Nanobody replacements against an Xre/MbcA/ParS-like antitoxin

The target was an antitoxin Xre/MbcA/ParS-like toxin-binding domain-containing protein from Pseudomonadota.

Target sequence: MTPSTAVKPRAADAAGPGLTLDVSLPKDMDPGVAESIRPRIERALQLLVLAEQPAVIEDADRIAELLSGKIEPSTGLVEARLARLKTIRAILEDGEWLTAEELNALQPNPPAQKSQPASDWKRRGRVFSVSHGGRDYYPRYGFDEAFQPLPVIRDVLKAFGEMADTWKIAAWFQFPNGWISKPGTGGEEPVAPKDALDQREALLRAVAARQGSYMA

Starting nanobody, numbered sequentially along the chain: QVQLVETGGGLVQPGGSLRLSCTASGFTIREYGINWVRQAPGKGLEWLSGISGYGGSTSYADSVKGRFTISRDNAKNTLYLQMNSLQPDDTAVYFCARDPVEEFGGGGLFIAYWGQGTQVTVSS

Folding the sequences together gives this model.
């Protein structure tokens, strides 16, 4: 029996392009098993390279399951996870997001210590947050110039109903949506819902079109 | 440049079948959620069906479930809609439409790019 498998990073040149890893597999491993392990390791490393530190840490158990073979990873599953992480990163980088502390500090009369307006607003369905790196972030577009929740946000969140994945809500607000640009597609470009918050009825129709009633 | 071109429309008798095709260029069809949407004369847009990008999950509106089947051929960069048991109220312009970002939701949630449409007429 060979020693345990070890992963050793290669040193990169001073201005070098990156990291190369050598992986040793036991020599007594069945050749078919050894060959099947290579693409799983490659895909897991692709996830690590794309995800950056915080997302990789949060997904560590799922990566371990893929590497152990407990989950039979399809090409589509790995690629969908990578695409999701890429989109999450774009949402955070291209938007203005506030922590609960920042939002509280921006209130005209910051509450004393007993209430935290952001968490109370979220509990009452007036705003949403996304979680990243163990912190909650609230979108600036959900608030007026005095940093009070916009009523239209509550209406949209109510129309979504139960949606456990708040990143889908964030993505829905941020990316162009053809249901909001004029119906009939007569040459108008789609508009991101966050840029059309004054079109309450169009926003609500767009949410309804999404929900699979599809009879609207 | 993102482009979607629908083909396969035409005149069909009630109870008949048609297969629509949507050929994509400027992007890889497997990377995005892609949908079929229709607009009947004098009516608004109706989402019919979608297929997610990398995951390949399909979904259908209740009005077409069991009669319509969405599929794709990634090698040909083409989306299909097989339509069976067609009735006169299925008469519409049929569009394919792509989500704005690589797979992240599907099911009609994000629809940003539209083709020109193809006419389907169901009449005796």
């Amino acid at each position: 029996m060979t020693p345990s498998t070890a992963v050793k990073p290669r040193a990169a040149d001073a201005a070098g392009p990156g990291l190369t890893l050598d992986v040793s597999l036991p020599k007594d491993m069945d050749p078919g098993v050894a060959e099947s392990i290579r693409p799983r390791i490659e895909r897991a490393l692709q996830l690590l390279v794309l995800a950056e530190q915080p997302a990789v840490i949060e997904d560590a158990d799922r990566i371990a399951e893929l590497l152990s073979g407990k989950i039979e990873p399809s090409t589509g599953l790995v690629e969908a996870r990578l695409a999701r992480l890429k989109t999450i990163r774009a949402i955070l980088e291209d938007g203005e997001w506030l922590t609960a502390e920042e939002l509280n500090a921006l209130q005209p009369n910051p509450p004393a210590q007993k209430s935290q307006p952001a968490s109370d607003w979220k509990r009452r369905g007036r705003v949403f947050s996304v979680s990243h790196g163990g912190r909650d972030y609230y979108p600036r577009y959900g608030f007026d110039e005095a940093f009070q929740p916009l009523p239209v946000i509550r209406d949209v969140l109510k129309a979504f109903g139960e949606m456990a994945d708040t990143w889908k809500i964030a993505a829905w607000f941020q990316f162009p949506n053809g249901w909001i640009s004029k119906p009939g597609t007569g040459g108008e470009e789609p508009v991101a819902p966050k840029d059309a918050l004054d079109q309450r009825e169009a926003l609500l129709r767009a949410v309804a079109a999404r929900q699979g009633s599809y009879m609207a | 440049q993102v482009q979607l071109v629908e083909t396969g429309g035409g005149l069909v008798q009630p109870g008949g079948s048609l297969r629509l095709s949507c050929t994509a260029s400027g992007f890889t069809i497997r990377e995005y959620g892609i949908n079929w949407v229709r607009q009947a004369p004098g009516k608004g847009l109706e989402w019919l069906s979608g297929i997610s990008g990398y995951g390949g999950s399909t979904s259908y509106a209740d009005s077409v479930k069991g009669r319509f089947t969405i599929s794709r051929d990634n090698a040909k960069n083409t989306l299909y809609l097989q339509m069976n048991s067609l009735q006169p109220d299925d008469t519409a312009v049929y569009f394919c439409a792509r989500d704005p970002v690589e797979e992240f939701g599907g099911g009609g949630l994000f629809i940003a790019y539209w083709g020109q449409g193809t006419q389907v007429t169901v009449s005796s």

Nothing was measured in a lab, so every structure and outcome here was a computer prediction.

Round 1 made the replacements Y54R and F104N, and the complex was predicted to form far less readily. In the binder's CDR2, Tyr54 had rested on the target's helical Gly76, Glu79, Ala80 and Ala83. In CDR3, Phe104 had nestled among target Arg84, Thr87, Trp167, Lys168 and Ala171. The variant could not be placed reliably, plausibly because polar side chains were poor substitutes for those rings, though either replacement could have been responsible.

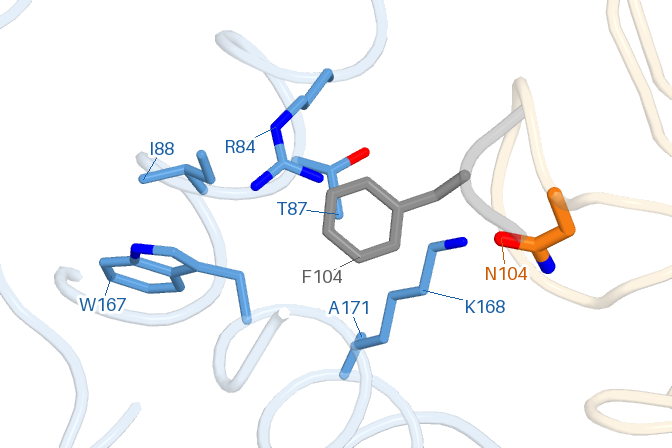
F104N is overlaid on the earlier pose near target Arg84, Trp167 and Lys168, with the old side chain gray, the new one orange and target residues blue. Each close-up shows one of several predicted models, with close polar atoms joined by dashes; a bond that most other predictions lack is treated as absent in the text.

In round 2, the predicted affinity conferred by V101M and I111H trailed far behind that of the starting design. Both sat in CDR3, where Val101 had touched target Phe175, and Ile111 had leaned on target Trp179 while forming a backbone-to-backbone hydrogen bond with Gly178. No dependable binding arrangement emerged. This hydrophobic target loop may have preferred branched, nonpolar neighbors.

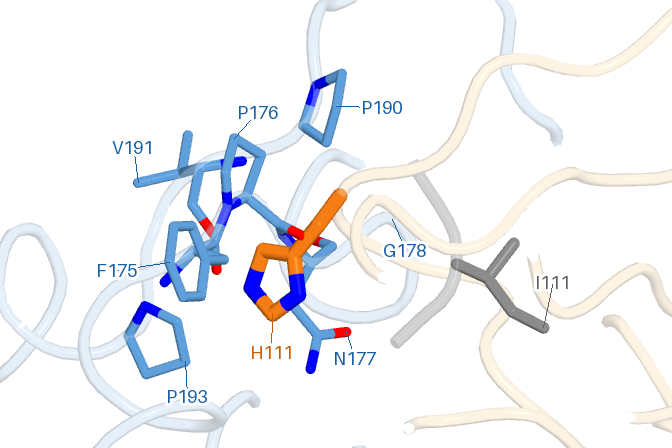
I111H is overlaid on the earlier pose beside target Pro176, Asn177 and Gly178.

For the R30L and F110R variant in round 3, the computed strength of binding shrank sharply. Arg30 in CDR1 had formed a salt bridge with target Glu79, and Phe110 in CDR3 had covered target Ala171 and Trp172. The variant's position was uncertain, but losing a charge pair and putting a charge on a nonpolar patch were both plausible costs.

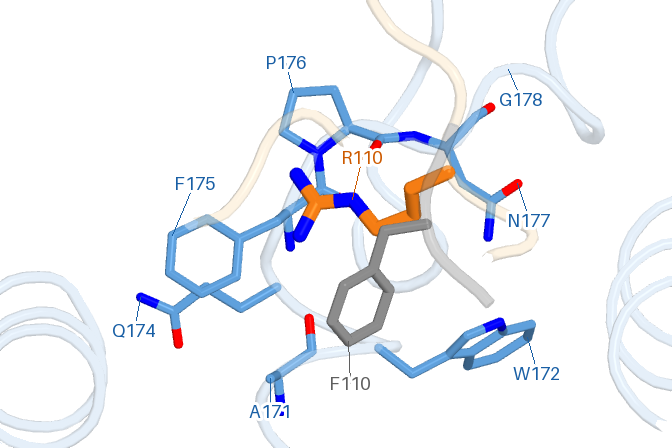
F110R is overlaid on the earlier pose near target Ala171, Trp172 and Phe175.

In round 4, the V101I and E103G variant gained predicted affinity. Binder Ile101, one carbon larger than valine, kept target Phe175 and also reached Thr87. Binder position 103 only grazed target Ala80, Ala83 and Arg84, before and after. Nearby, binder Glu102 traded its salt bridge with target Lys86 for a backbone hydrogen bond to Thr87, and framework Trp114 gained a hydrogen bond to the backbone of target Gly178. Fuller packing or a more flexible loop could have helped. Both replacements were carried forward as the best design so far.

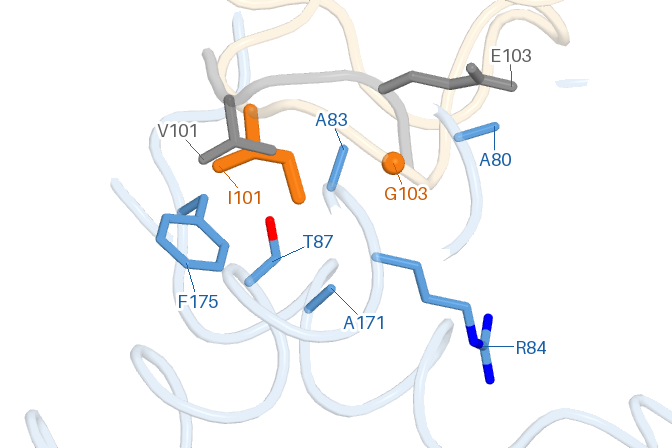
V101I and E103G are shown with target Ala83, Arg84, Thr87 and Phe175.

Round 5 tried G108V and A112D in CDR3, which were modelled as strongly unfavorable for binding. The backbone of binder Gly108 had hydrogen-bonded to target Trp179, and binder Ala112 had sat against target Pro176. No convincing complex resulted. Valine may have strained a turn that suited glycine, or aspartate may have been too polar beside the proline.

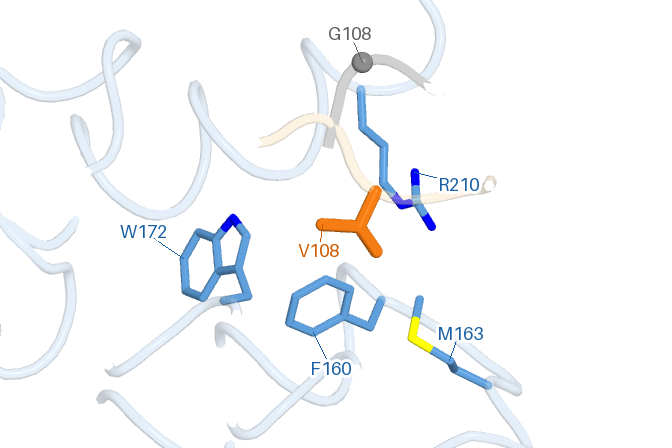
G108V is overlaid on the earlier pose near target Phe160, Trp172 and Arg210.

According to the round 6 prediction, P100L and G103W made the binder far worse at holding the target. Pro100 in CDR3 had lain against target Phe175 and Pro176, while binder Gly103 had skimmed the helix around target Ala83. The variant had no trustworthy placement, so crowding by the tryptophan was only a guess.

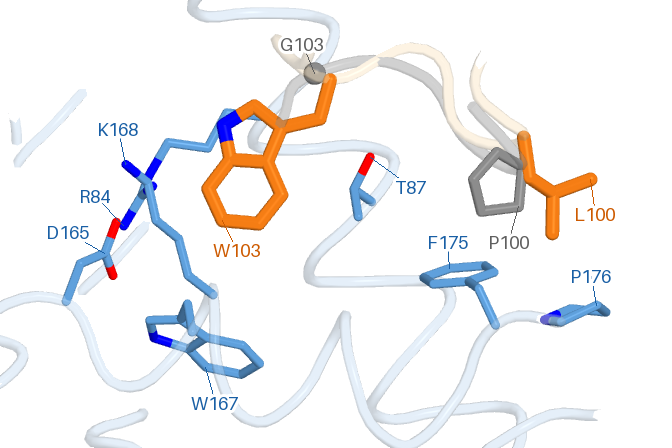
G103W and P100L are shown with target Arg84, Trp167, Phe175 and Pro176.

With I34M, G55T and G107D in round 7, the complex was expected to form more readily. In CDR3, Gly107 had only brushed target Arg210, whereas Asp107 made a backbone hydrogen bond to it and a salt bridge with target Lys168. In CDR2, Thr55 extended a faint contact with target Gly76 to Thr75, Leu77 and Ala80. Position 34 in CDR1 had no lasting contact either way. The new charge pair was a likely contributor, though it was not tested alone. All three replacements joined the best design so far.

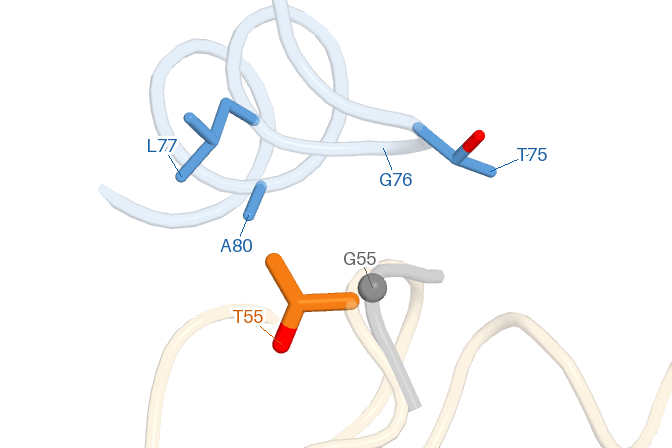
G55T is shown beside target Thr75, Gly76, Leu77 and Ala80.

In round 8, the computed affinity conferred by P100S and A112V roughly equalled that of the best design so far. Binder Ser100 gave up most of proline's contact with target Phe175 and Pro176, while binder Val112 kept Pro176 and added target Pro190. Elsewhere, binder Leu109 gained a backbone hydrogen bond to target Trp172, and framework Glu46 lost contact with target Tyr214. Gains and losses may have cancelled, and neither replacement was kept.

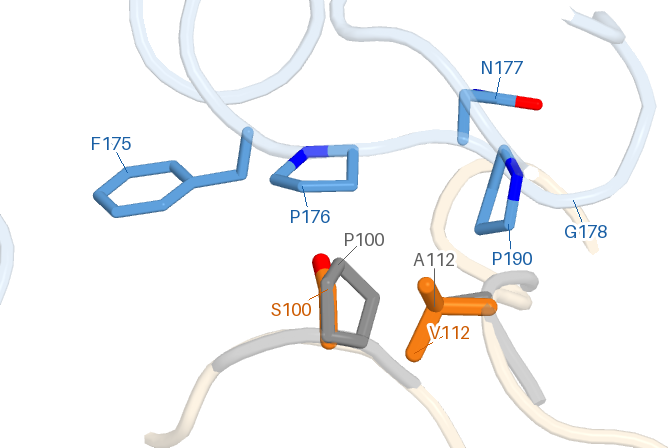
A112V and P100S are shown with target Phe175, Pro176 and Pro190.

For the P100Y and G106S variant in round 9, the predicted strength of binding grew. Binder Tyr100 met the same target Phe175 and Pro176 as proline had, perhaps more snugly, since aromatic rings pair well with both. Position 106, also in CDR3, still had no steady partner. Binder Phe104 gained a backbone hydrogen bond to target Lys168, and binder Glu102 exchanged its bond to target Thr87 for packing against Ala83. Both replacements were kept, with their separate contributions unknown.

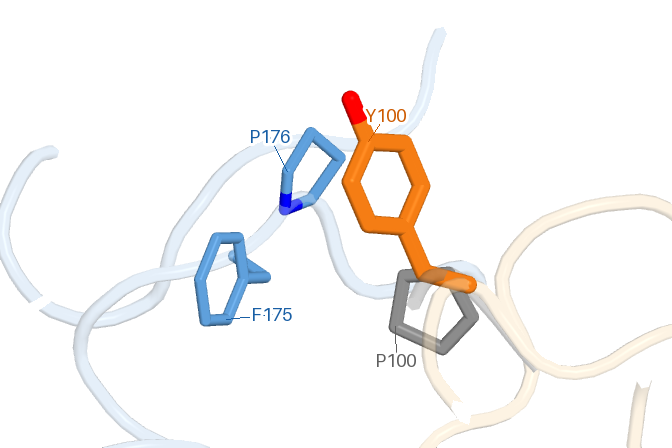
P100Y is shown with target Phe175 and Pro176.

In round 10, the R30S and A112L variant lost modelled affinity. Binder Ser30 had no steady contact where arginine had paired with target Glu79. Binder Leu112 pressed against target Pro176 and Pro190, which alanine by then only grazed, and framework Trp47 picked up target Arg210. The extra packing apparently did not make up for the salt bridge, although leucine could have carried its own cost.

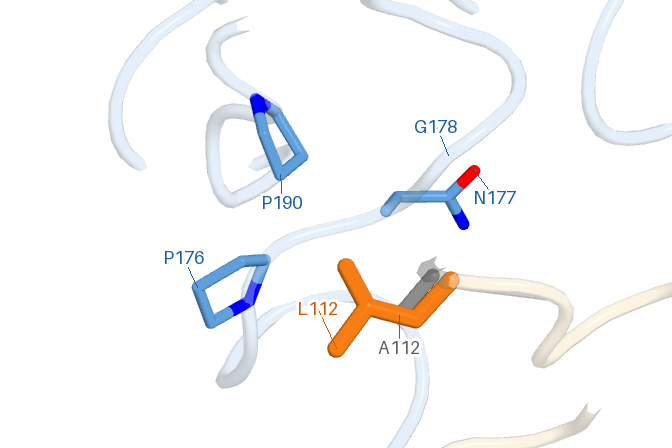
A112L is shown with target Pro176, Gly178 and Pro190.

Round 11 combined Y54F, D107G and A112S, which were predicted to be very unfavorable for binding. Binder Phe54 retained tyrosine's contacts with target Gly76, Glu79 and Ala80 and added Ala83, while binder Ser112 stayed as loosely engaged as alanine. Binder Gly107 lost the salt bridge with target Lys168 and merely brushed Arg210, Gln211 and Gly212. That loss was the clearest suspect and agreed with round 7, without being isolated.

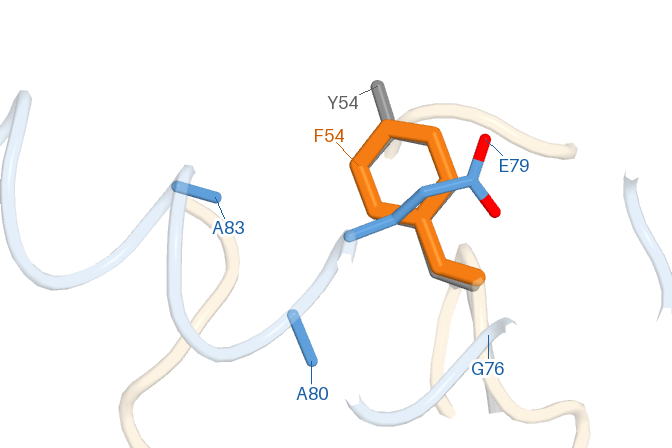
Y54F is shown with target Gly76, Glu79, Ala80 and Ala83.

In the round 12 prediction, Y54F, L109G and A112L made the binder much worse at holding the target. Leu109 in CDR3 had filled the space among target Phe160, Lys168, Trp172 and Arg210. Glycine offered only backbone hydrogen bonds, to target Trp172 and Asn177. Binder Phe54 kept its helix contacts and Leu112 again reached the two target prolines, while binder Tyr100 lost target Pro176. Emptying a largely hydrophobic pocket seemed the likeliest cause.

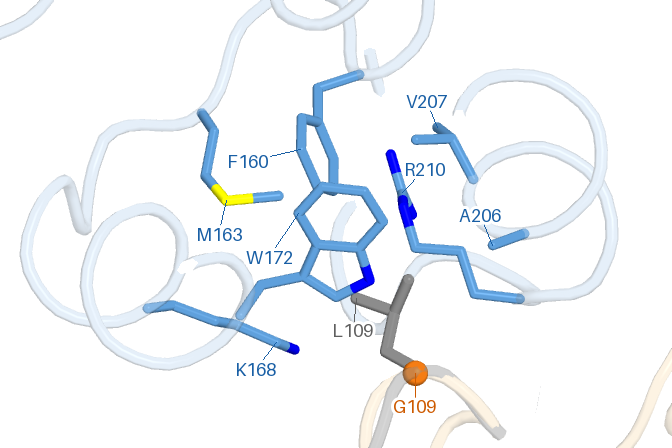
L109G is shown among target Phe160, Lys168, Trp172 and Arg210.

With E102D, F110R and A112R in round 13, the complex was predicted to form much less readily. In CDR3, Glu102 had rested on target Ala83, Phe110 had covered target Lys168, Ala171 and Trp172, and Ala112 had lightly touched the loop around target Pro176. As in round 3, a variant carrying F110R could not be positioned with confidence. That suggested arginine was a poor fit there, although it was never tried alone.

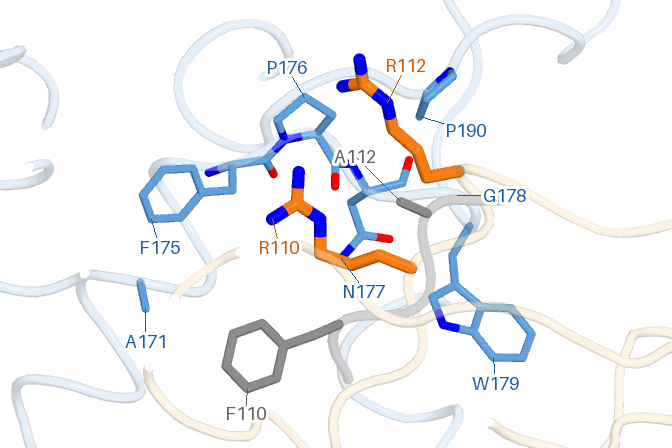
A112R and F110R are overlaid on the earlier pose near target Ala171, Pro176 and Pro190.

In round 14, the E102P, L109I and A112R variant lost a great deal of predicted affinity. Binder Pro102 kept target Ala83 and added a backbone hydrogen bond to Thr87, binder Ile109 retained all of leucine's partners, and binder Arg112 lay against target Pro176 and Pro190. The contacts did not explain the drop.

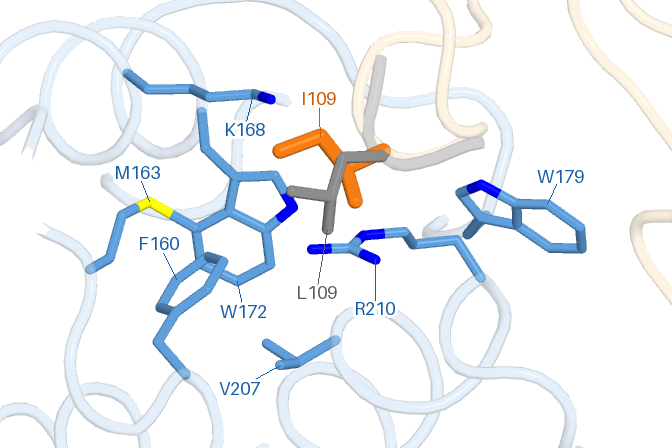
L109I is shown among target Phe160, Lys168, Trp172 and Arg210.

Round 15 introduced S59Y and E102W, which were computed to be highly unfavorable for binding. Tyr59 in CDR2 reached target Tyr214, where serine had lacked a partner. Binder Trp102 only skimmed target Ala83 and Thr87, losing glutamate's closer fit against Ala83, and framework Trp114 lost its hydrogen bond to target Gly178. The bulky ring may have fitted poorly beside the helix.

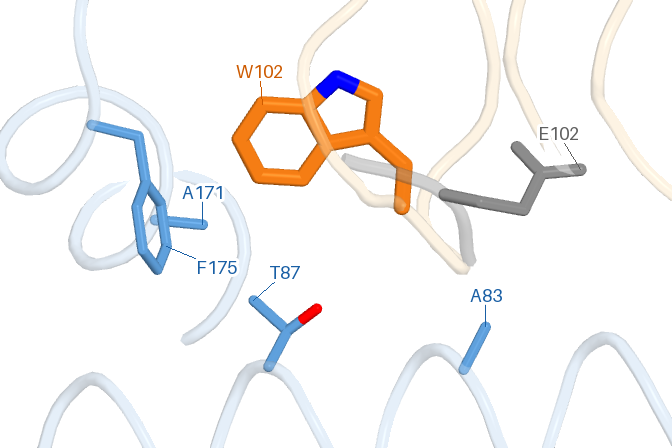
E102W is shown with target Ala83, Thr87, Ala171 and Phe175.

The overall best design came from round 9 and was predicted to bind far better than the start. It carried I34M, G55T, P100Y, V101I, E103G, G106S and G107D.

Final sequence: QVQLVETGGGLVQPGGSLRLSCTASGFTIREYGMNWVRQAPGKGLEWLSGISGYTGSTSYADSVKGRFTISRDNAKNTLYLQMNSLQPDDTAVYFCARDYIEGFGSDGLFIAYWGQGTQVTVSS

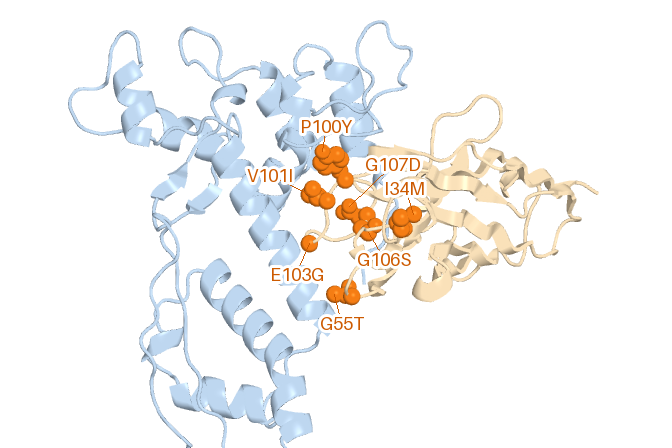
The final complex is shown with the target pale blue, the binder pale orange and side chains that differ from the start as orange spheres.

Overall, the predictions favored a largely hydrophobic CDR3. It had aromatic rings at 100 for target Phe175 and Pro176, at 104 between the helices bearing target Arg84 and Trp167, and at 110 over target Ala171 and Trp172. It also had isoleucine at 101 for target Thr87 and Phe175, and leucine at 109 beside target Phe160. The backbones of binder Gly108, Leu109 and Ile111 bonded to the target loop from Asn177 to Trp179, while framework Val37, Leu45, Trp47 and Trp114 surrounded that tryptophan. Around this core, the favored design had a ring at binder 54 against the helix at target Ala80, a positive charge at 30 for target Glu79, and a negative charge at 107 for target Lys168.

The predictions disfavored variants that removed either salt bridge, put polar or charged residues at binder 104, 110 or 111, added bulk at 103 or 108, or replaced Glu102 or Leu109. No variant that enlarged binder Ala112 came out ahead. Because every round changed several residues, these preferences for single positions remained inferences.